A leucine near the end of a helix sits at the center of this site on glycerol dehydratase from Bacillales, between a strand and a loop that offer both nonpolar side chains and exposed backbone. The binder is a 120-residue nanobody. All structures and binding effects here are computed estimates, and none has been tested experimentally.

Target sequence: MNKSSIYITILYNSALPPNQIQEVCAGLEEEGVPFLLQKWDKAGSFIELGKEAASRSPLEVGIGIDQNEDLCVHHDKLKQEEPYLQDKLQNGRTLGKNAARLIKGLPLSL

Starting nanobody: EVQLLESGGGEVQPGGSLRLSCAASGFTIGLYYVSWYRQAPGKQREWVSVINFFGITNYAESVKGRFTISRDNAKNTLYLQMSSLRAEDTAVYYCAKADPSSDRPLSYYWGQGTLVTVKP

Structure prediction before any mutation:
């Protein structure tokens, strides 16, 4: 497996301060899953962003974070309204950790 | 609506084998991260095994080498093949799918469970 192809995309609404996104990234880093963080300047719900992030991700899993501080972990093959996980951004570290554990096939944290 | 129906539990002697099944409806099991958990009397539920979308599997250390998780996407069914069973494996076994619509903490859709009893 090529290391440059082992990452997930995080799409976040550009209205959010970057420091709020850092906890999601920290959750992924704790579990050793690389990510690509990208701003999203258009309208969109956290679910739409998660699905789009998944479609951009080599691992087919992505995270979407909208201006209402809702976020999800989504997959390229899932139906739009059926993400793997969703939460509030205040719990972003746990969600980032669980995105990584979901990809690695490890038990999810509470 | 999501439903999970476990079956295949029963009584066995130490060293015996059982295969548990979890028939899923309301979602396509092969597209999801799905798990087995168990709960012994008086104890908290504990994770046993998982299979994710990629087919990657993992196991609790206490069951590694003895249990095998698998799925049959055509039947929309999750399996847990258990061998070399021990008294400590006595528990109600549940299959689980994460529920993304729930509030904190992370919650799961659960089945009704199937009882496995390993005789002393």
């Amino acid at each position: 497996m090529n290391k440059s192809s082992i990452y997930i995309t995080i799409l976040y609404n550009s209205a959010l301060p970057p420091n709020q996104i850092q906890e999601v990234c920290a959750g992924l880093e704790e579990e050793g899953v690389p990510f690509l963080l990208q701003k999203w300047d258009k309208a969109g719900s956290f679910i739409e962003l998660g699905k789009e992030a998944a479609s951009r991700s080599p691992l087919e899993v992505g995270i979407g974070i909208d201006q209402n501080e809702d976020l999800c972990v989504h997959h390229d093959k899932l139906k739009q309204e059926e993400p793997y996980l969703q939460d509030k951004l205040q719990n972003g570290r746990t969600l980032g950790k669980n995105a990584a554990r979901l990809i690695k096939g490890l038990p999810l944290s509470l | 609506e999501v439903q999970l129906l476990e079956s295949g539990g029963g009584e066995v002697q130490p060293g015996g084998s059982l295969r548990l099944s979890c028939a899923a409806s309301g979602f396509t099991i092969g597209l999801y991260y799905v798990s087995w958990y168990r709960q012994a009397p008086g104890k908290q539920r504990e994770w046993v095994s998982v299979i994710n979308f990629f087919g990657i599997t993992n196991y609790a250390e206490s069951v590694k080498g003895r249990f095998t998780i698998s799925r049959d996407n055509a039947k929309n069914t999750l399996y847990l093949q258990m061998s070399s069973l021990r008294a400590e494996d006595t528990a109600v076994y549940y299959c689980a799918k994460a529920d993304p619509s729930s509030d904190r903490p992370l919650s799961y859709y659960w089945g009704q469970g199937t009882l496995v009893t390993v005789k002393p």

Numbering runs sequentially along each chain, without an antibody scheme. Each mutant is made from and compared with the incumbent, the best design so far.

## Mutant 1: P100->Y and Y108->M

The predicted affinity conferred by P100->Y and Y108->M trails that of the starting design. In CDR3, P100 rests on target L85 and Y108 grazes target L108. The mutant cannot be placed reliably, so its contacts are unknown, and neither mutation can be blamed alone.

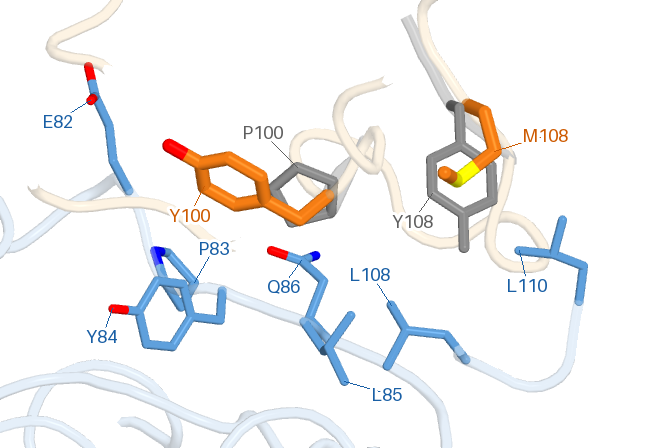
P100->Y and Y108->M near target Y84, L85 and L108, with old side chains gray, new ones orange and target residues blue. Throughout, dashed lines are the polar contacts of just the one model drawn; the text goes by what most predictions agree on, which may be fewer bonds.

## Mutant 2: F53->P

The computed verdict on F53->P is that it destabilizes binding. The CDR2 ring lies against target H75, and with proline no dependable binding geometry emerges. Losing the aromatic surface or constraining the backbone could be responsible.

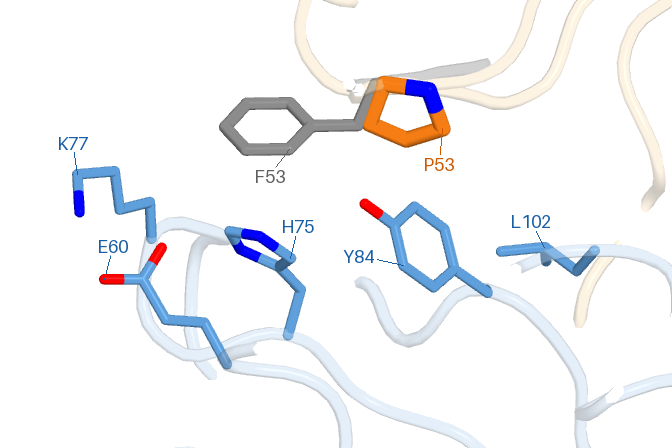
F53->P beside target H75, Y84 and L102.

## Mutant 3: F54->V

With F54->V, predicted affinity is roughly retained, and the incumbent stays. F54 in CDR2 only brushes target L59 and I103, while valine makes no lasting contact. There seems to be little packing to lose.

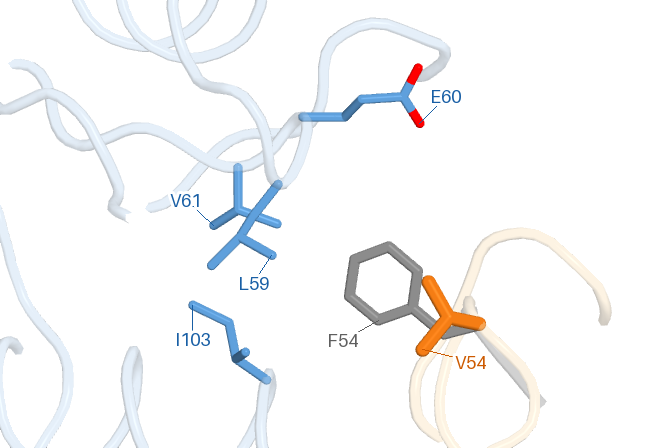
F54->V beside target L59, V61 and I103.

## Mutant 4: Y33->M

Y33->M is predicted to be highly beneficial for binding and is carried forward. The CDR1 tyrosine contacts target L102, G105, L106 and L108 and hydrogen-bonds to the L106 backbone. Methionine keeps only L102 and L108, while binder V50 gains contact with target L106. A flexible chain may fit here more easily than a bulky ring, even at the cost of a hydrogen bond.

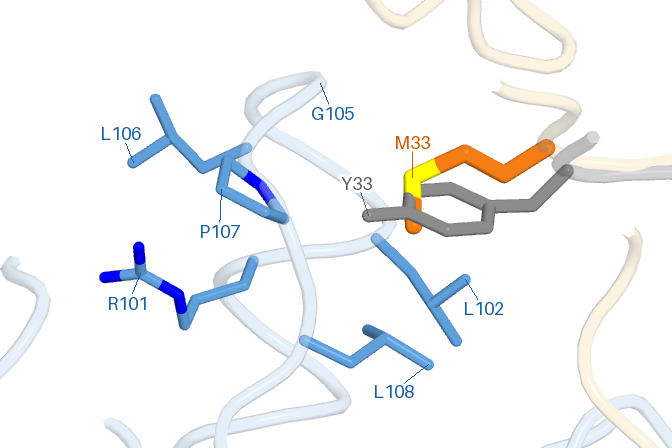
Y33->M among target L102, G105, L106 and L108.

## Mutant 5: R104->H

The modeled affinity conferred by R104->H about equals that of the incumbent, so arginine stays. This CDR3 residue hardly reaches target D87, whereas histidine hydrogen-bonds to it and touches N91 and T94. Binder S102 loses target Q86, which may offset the added contacts.

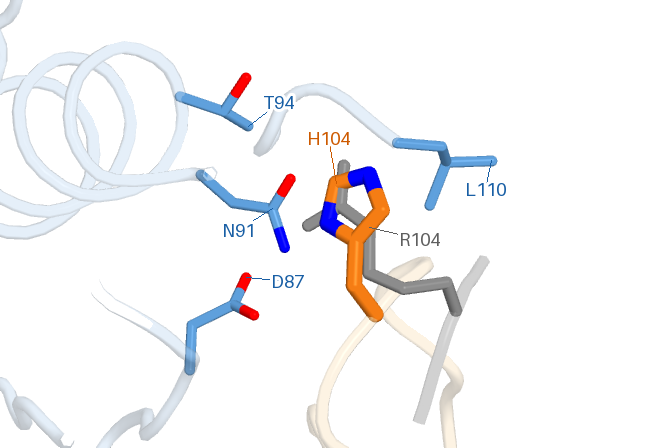
R104->H near target D87, N91 and T94.

## Mutant 6: A98->P

For A98->P, the predicted verdict is weaker binding. The CDR3 alanine skims target L85 and L108, and proline settles against L108. Binder L31 gains target K77 and binder M33 gains target G105, while binder S102 loses target Q86. These contacts do not readily explain the decline.

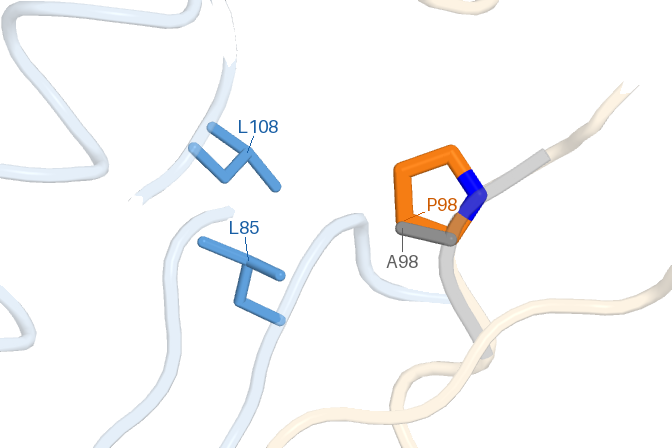
A98->P beside target L85 and L108.

## Mutant 7: N52->L and S102->K

With N52->L and S102->K, predicted affinity is greatly diminished. N52 in CDR2 hydrogen-bonds to the backbone of target L102 and I103, and S102 in CDR3 touches target Q86. The mutant's placement is uncertain. A leucine side chain cannot make those bonds, a plausible cause, though lysine may contribute.

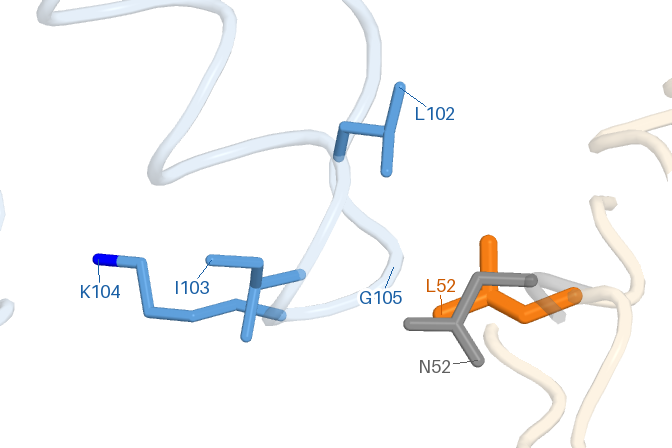
N52->L beside target L102, I103, K104 and G105.

## Mutant 8: P100->I

Applied to the incumbent, P100->I is predicted to be highly detrimental to binding. Proline sits on target L85, with a backbone-to-backbone hydrogen bond to Q86. Isoleucine gives up both and meets target E82, P83 and Y84, apparently a poor exchange in this background.

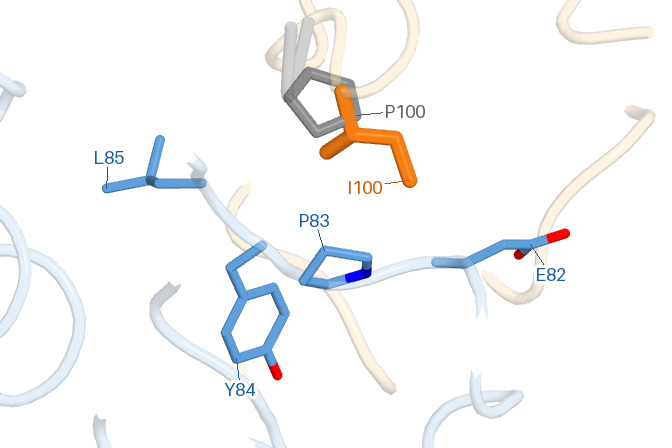
P100->I along target E82, P83, Y84 and L85.

## Mutant 9: F54->Y

The predicted affinity conferred by F54->Y exceeds that of the incumbent, and this mutant takes over. The ring, by now seated on target L59 and I103, keeps both contacts and adds a hydrogen bond to the L59 backbone. The new hydroxyl probably supplies the gain. Elsewhere, binder P100 picks up target Y84 and binder S102 releases target Q86.

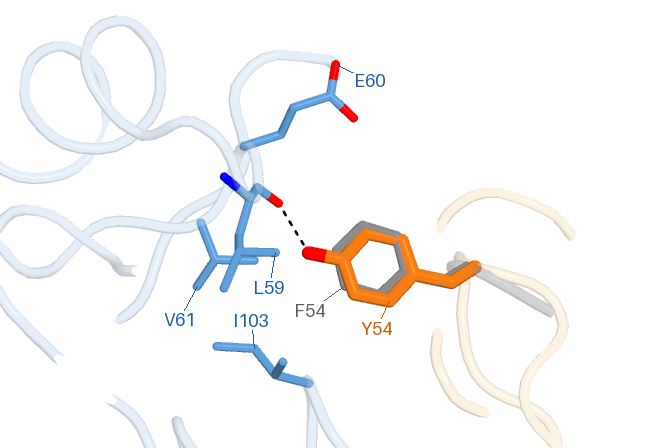
F54->Y beside target L59, V61 and I103.

## Mutant 10: M33->Y and S102->L

The computed verdict on M33->Y with S102->L is less stable binding. Tyrosine adds packing with target L106 and hydrogen bonds to the L106 and L108 backbone. Leucine covers target Q86 and D87, where serine only grazed Q86. Binder N58 gains target G105, but binder Y54 and P100 lose packing with target L59 and Y84, respectively, suggesting that local gains disturb the wider fit.

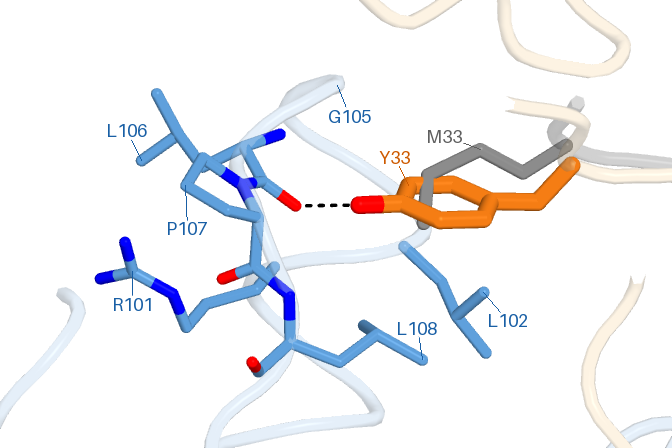
M33->Y among target L102, G105, L106 and L108.

## Mutant 11: V50->S and P100->I

With V50->S and P100->I, modeled affinity is about retained, and neither is kept. In CDR2, serine trades valine's contact with target L106 for a light touch on G105. Isoleucine again leaves target L85 for E82, P83 and Y84. Its earlier penalty is absent, perhaps owing to S50 or the Y54 background, but the contacts do not show why.

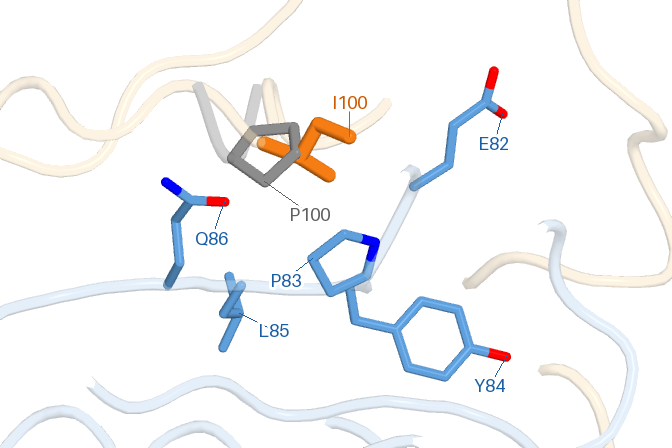
P100->I along target E82 through Q86.

## Mutant 12: L31->I and N52->S

Together, L31->I and N52->S are predicted to harm binding severely. In CDR1, isoleucine keeps target L78 and the backbone hydrogen bond to Y84 but loses K77. Serine, apparently too short, forfeits asparagine's bonds to target L102 and I103. That loss is the likelier cause, although neither mutation is isolated and CDR3 contacts also shift.

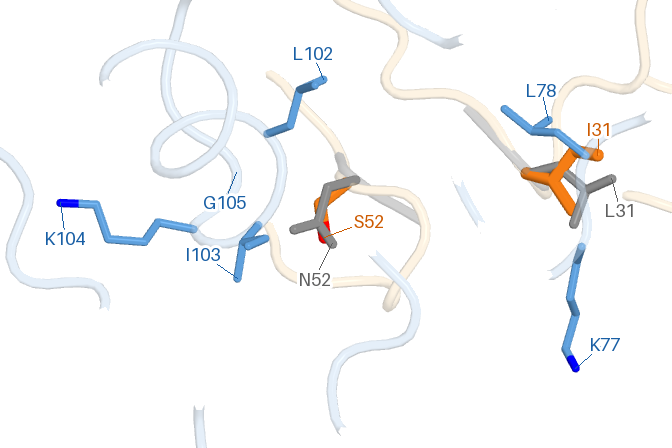
L31->I and N52->S near target K77, L78, L102 and I103.

## Mutant 13: M33->Y

The computed affinity conferred by M33->Y alone trails that of the incumbent. Tyrosine again adds packing and a hydrogen bond at target L106, and binder P100 again loses target Y84. The ring therefore costs something even without S102->L, possibly by nudging the binder out of its preferred position.

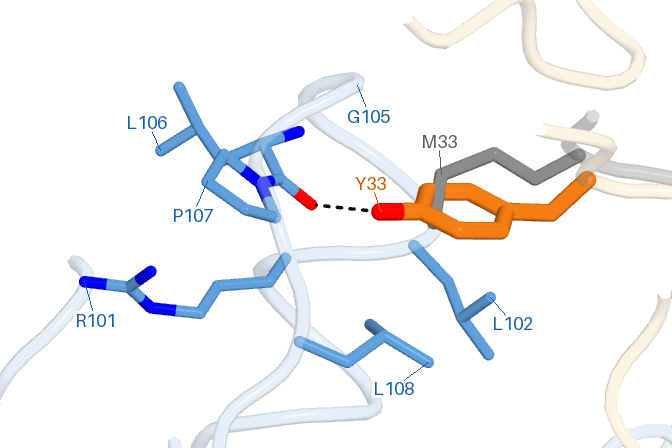
M33->Y beside target L102 and the loop from G105 to L108.

## Mutant 14: V50->H

For V50->H, the predicted verdict is strongly destabilized binding. Valine lies against target L106, whereas the histidine mutant finds no convincing docked arrangement. Since small, polar serine is tolerated alongside P100->I, bulk seems a likelier problem than polarity.

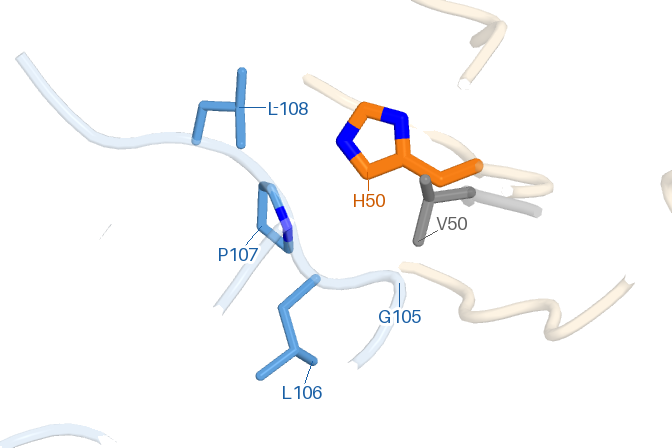
V50->H near target G105, L106 and P107.

## Mutant 15: Y32->H and M33->D

With Y32->H and M33->D, predicted affinity improves, and both are carried forward. Histidine preserves tyrosine's contacts with target L78 and Y84. Aspartate keeps target L102 but drops G105 and L108, while binder F53 gains target I103. Smaller CDR1 residues may let CDR2 sit closer. Aspartate might also suit the charge of nearby target R101, though no salt bridge is seen, and neither mutation earns sole credit.

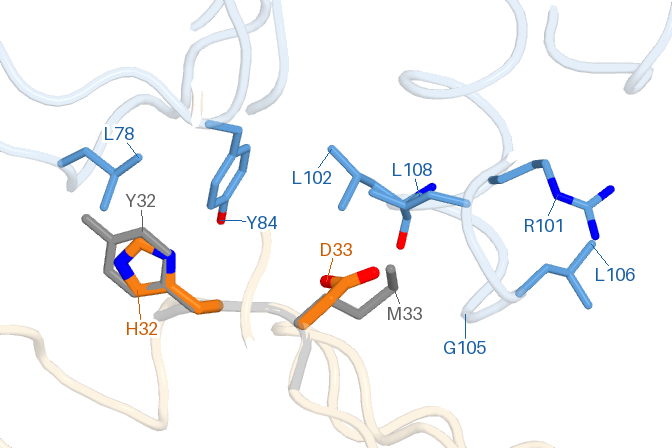
Y32->H and M33->D near target L78, Y84, R101 and L102.

## Mutant 16: D33->V

D33->V is predicted to be highly detrimental to binding. Both residues touch target L102, but with valine, binder F53 loses that leucine and binder N58 loses its hydrogen bond to the target K104 backbone. Branching near the backbone, or loss of charge, may unsettle neighboring CDR2.

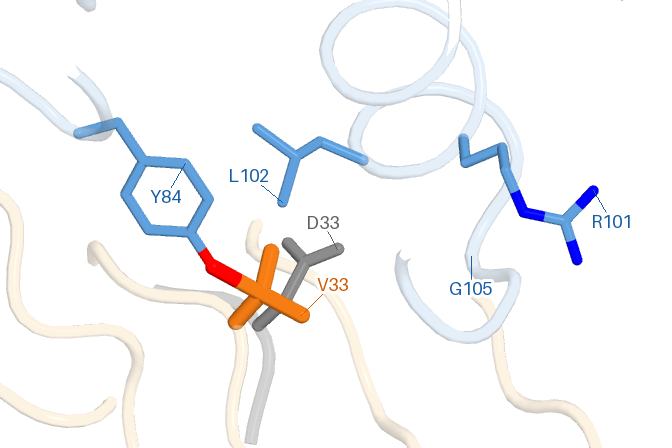
D33->V beside target Y84, R101, L102 and G105.

## Mutant 17: Y108->E

The predicted affinity conferred by Y108->E falls far below that of the incumbent. Binder Y108 has only glancing contact with target L108, yet the mutant cannot be positioned with confidence. So slight a contact does not explain the loss. The ring may support CDR3, or a charge may be unwelcome beside this nonpolar patch.

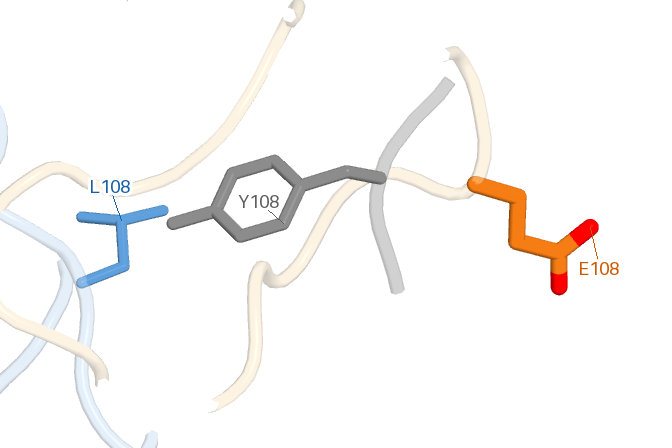
Y108->E near target L108, with the mutant laid onto the earlier design's pose.

## The resulting design

The best design is mutant 15, which differs from the start by Y32->H, Y33->D and F54->Y. Its predicted binding is far better than the start's, and its interface is modeled with confidence.

Final sequence: EVQLLESGGGEVQPGGSLRLSCAASGFTIGLHDVSWYRQAPGKQREWVSVINFYGITNYAESVKGRFTISRDNAKNTLYLQMSSLRAEDTAVYYCAKADPSSDRPLSYYWGQGTLVTVKP

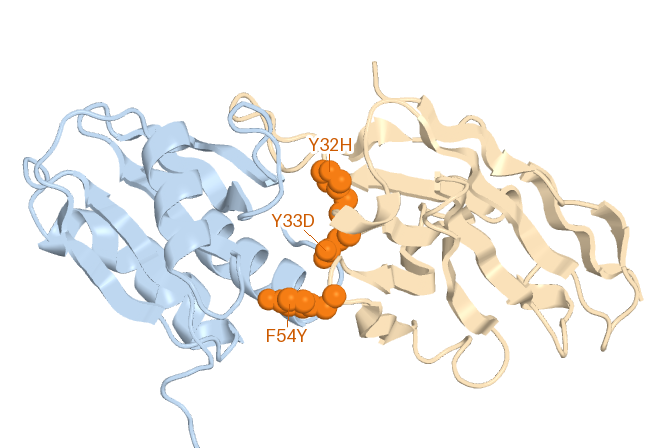
The whole final complex, with the target pale blue, the binder pale orange and side chains that differ from the start as orange spheres.

## What the target wants

The predictions favor a CDR2 that pairs with exposed target backbone: N52 with L102 and I103, N58 with K104 and G105, and Y54 with L59. They also favor an aromatic at binder 53, against target V61, H75, Y84, L102 and I103, and a compact residue at binder 50. In CDR1, L31 and a ring at 32 cover target L78 and Y84. Position 33 does best as aspartate paired with H32, with methionine preferred to tyrosine beside Y32.

Nonpolar contacts complete the modeled interface: binder W47 on target P107, binder P100 on target L85, and binder L106 on target L108 and L110. Binder W47, N58 and L106 are never varied, so their preferences remain open.

The predictions argue against tyrosine or valine at binder 33, histidine at 50, proline at 53 or 98, and glutamate at 108. Replacing N52 looks risky, though only double mutants test it, and the cost of replacing P100 depends on context. Overall, they favor side chains that leave their neighbors well seated over those that simply add contacts.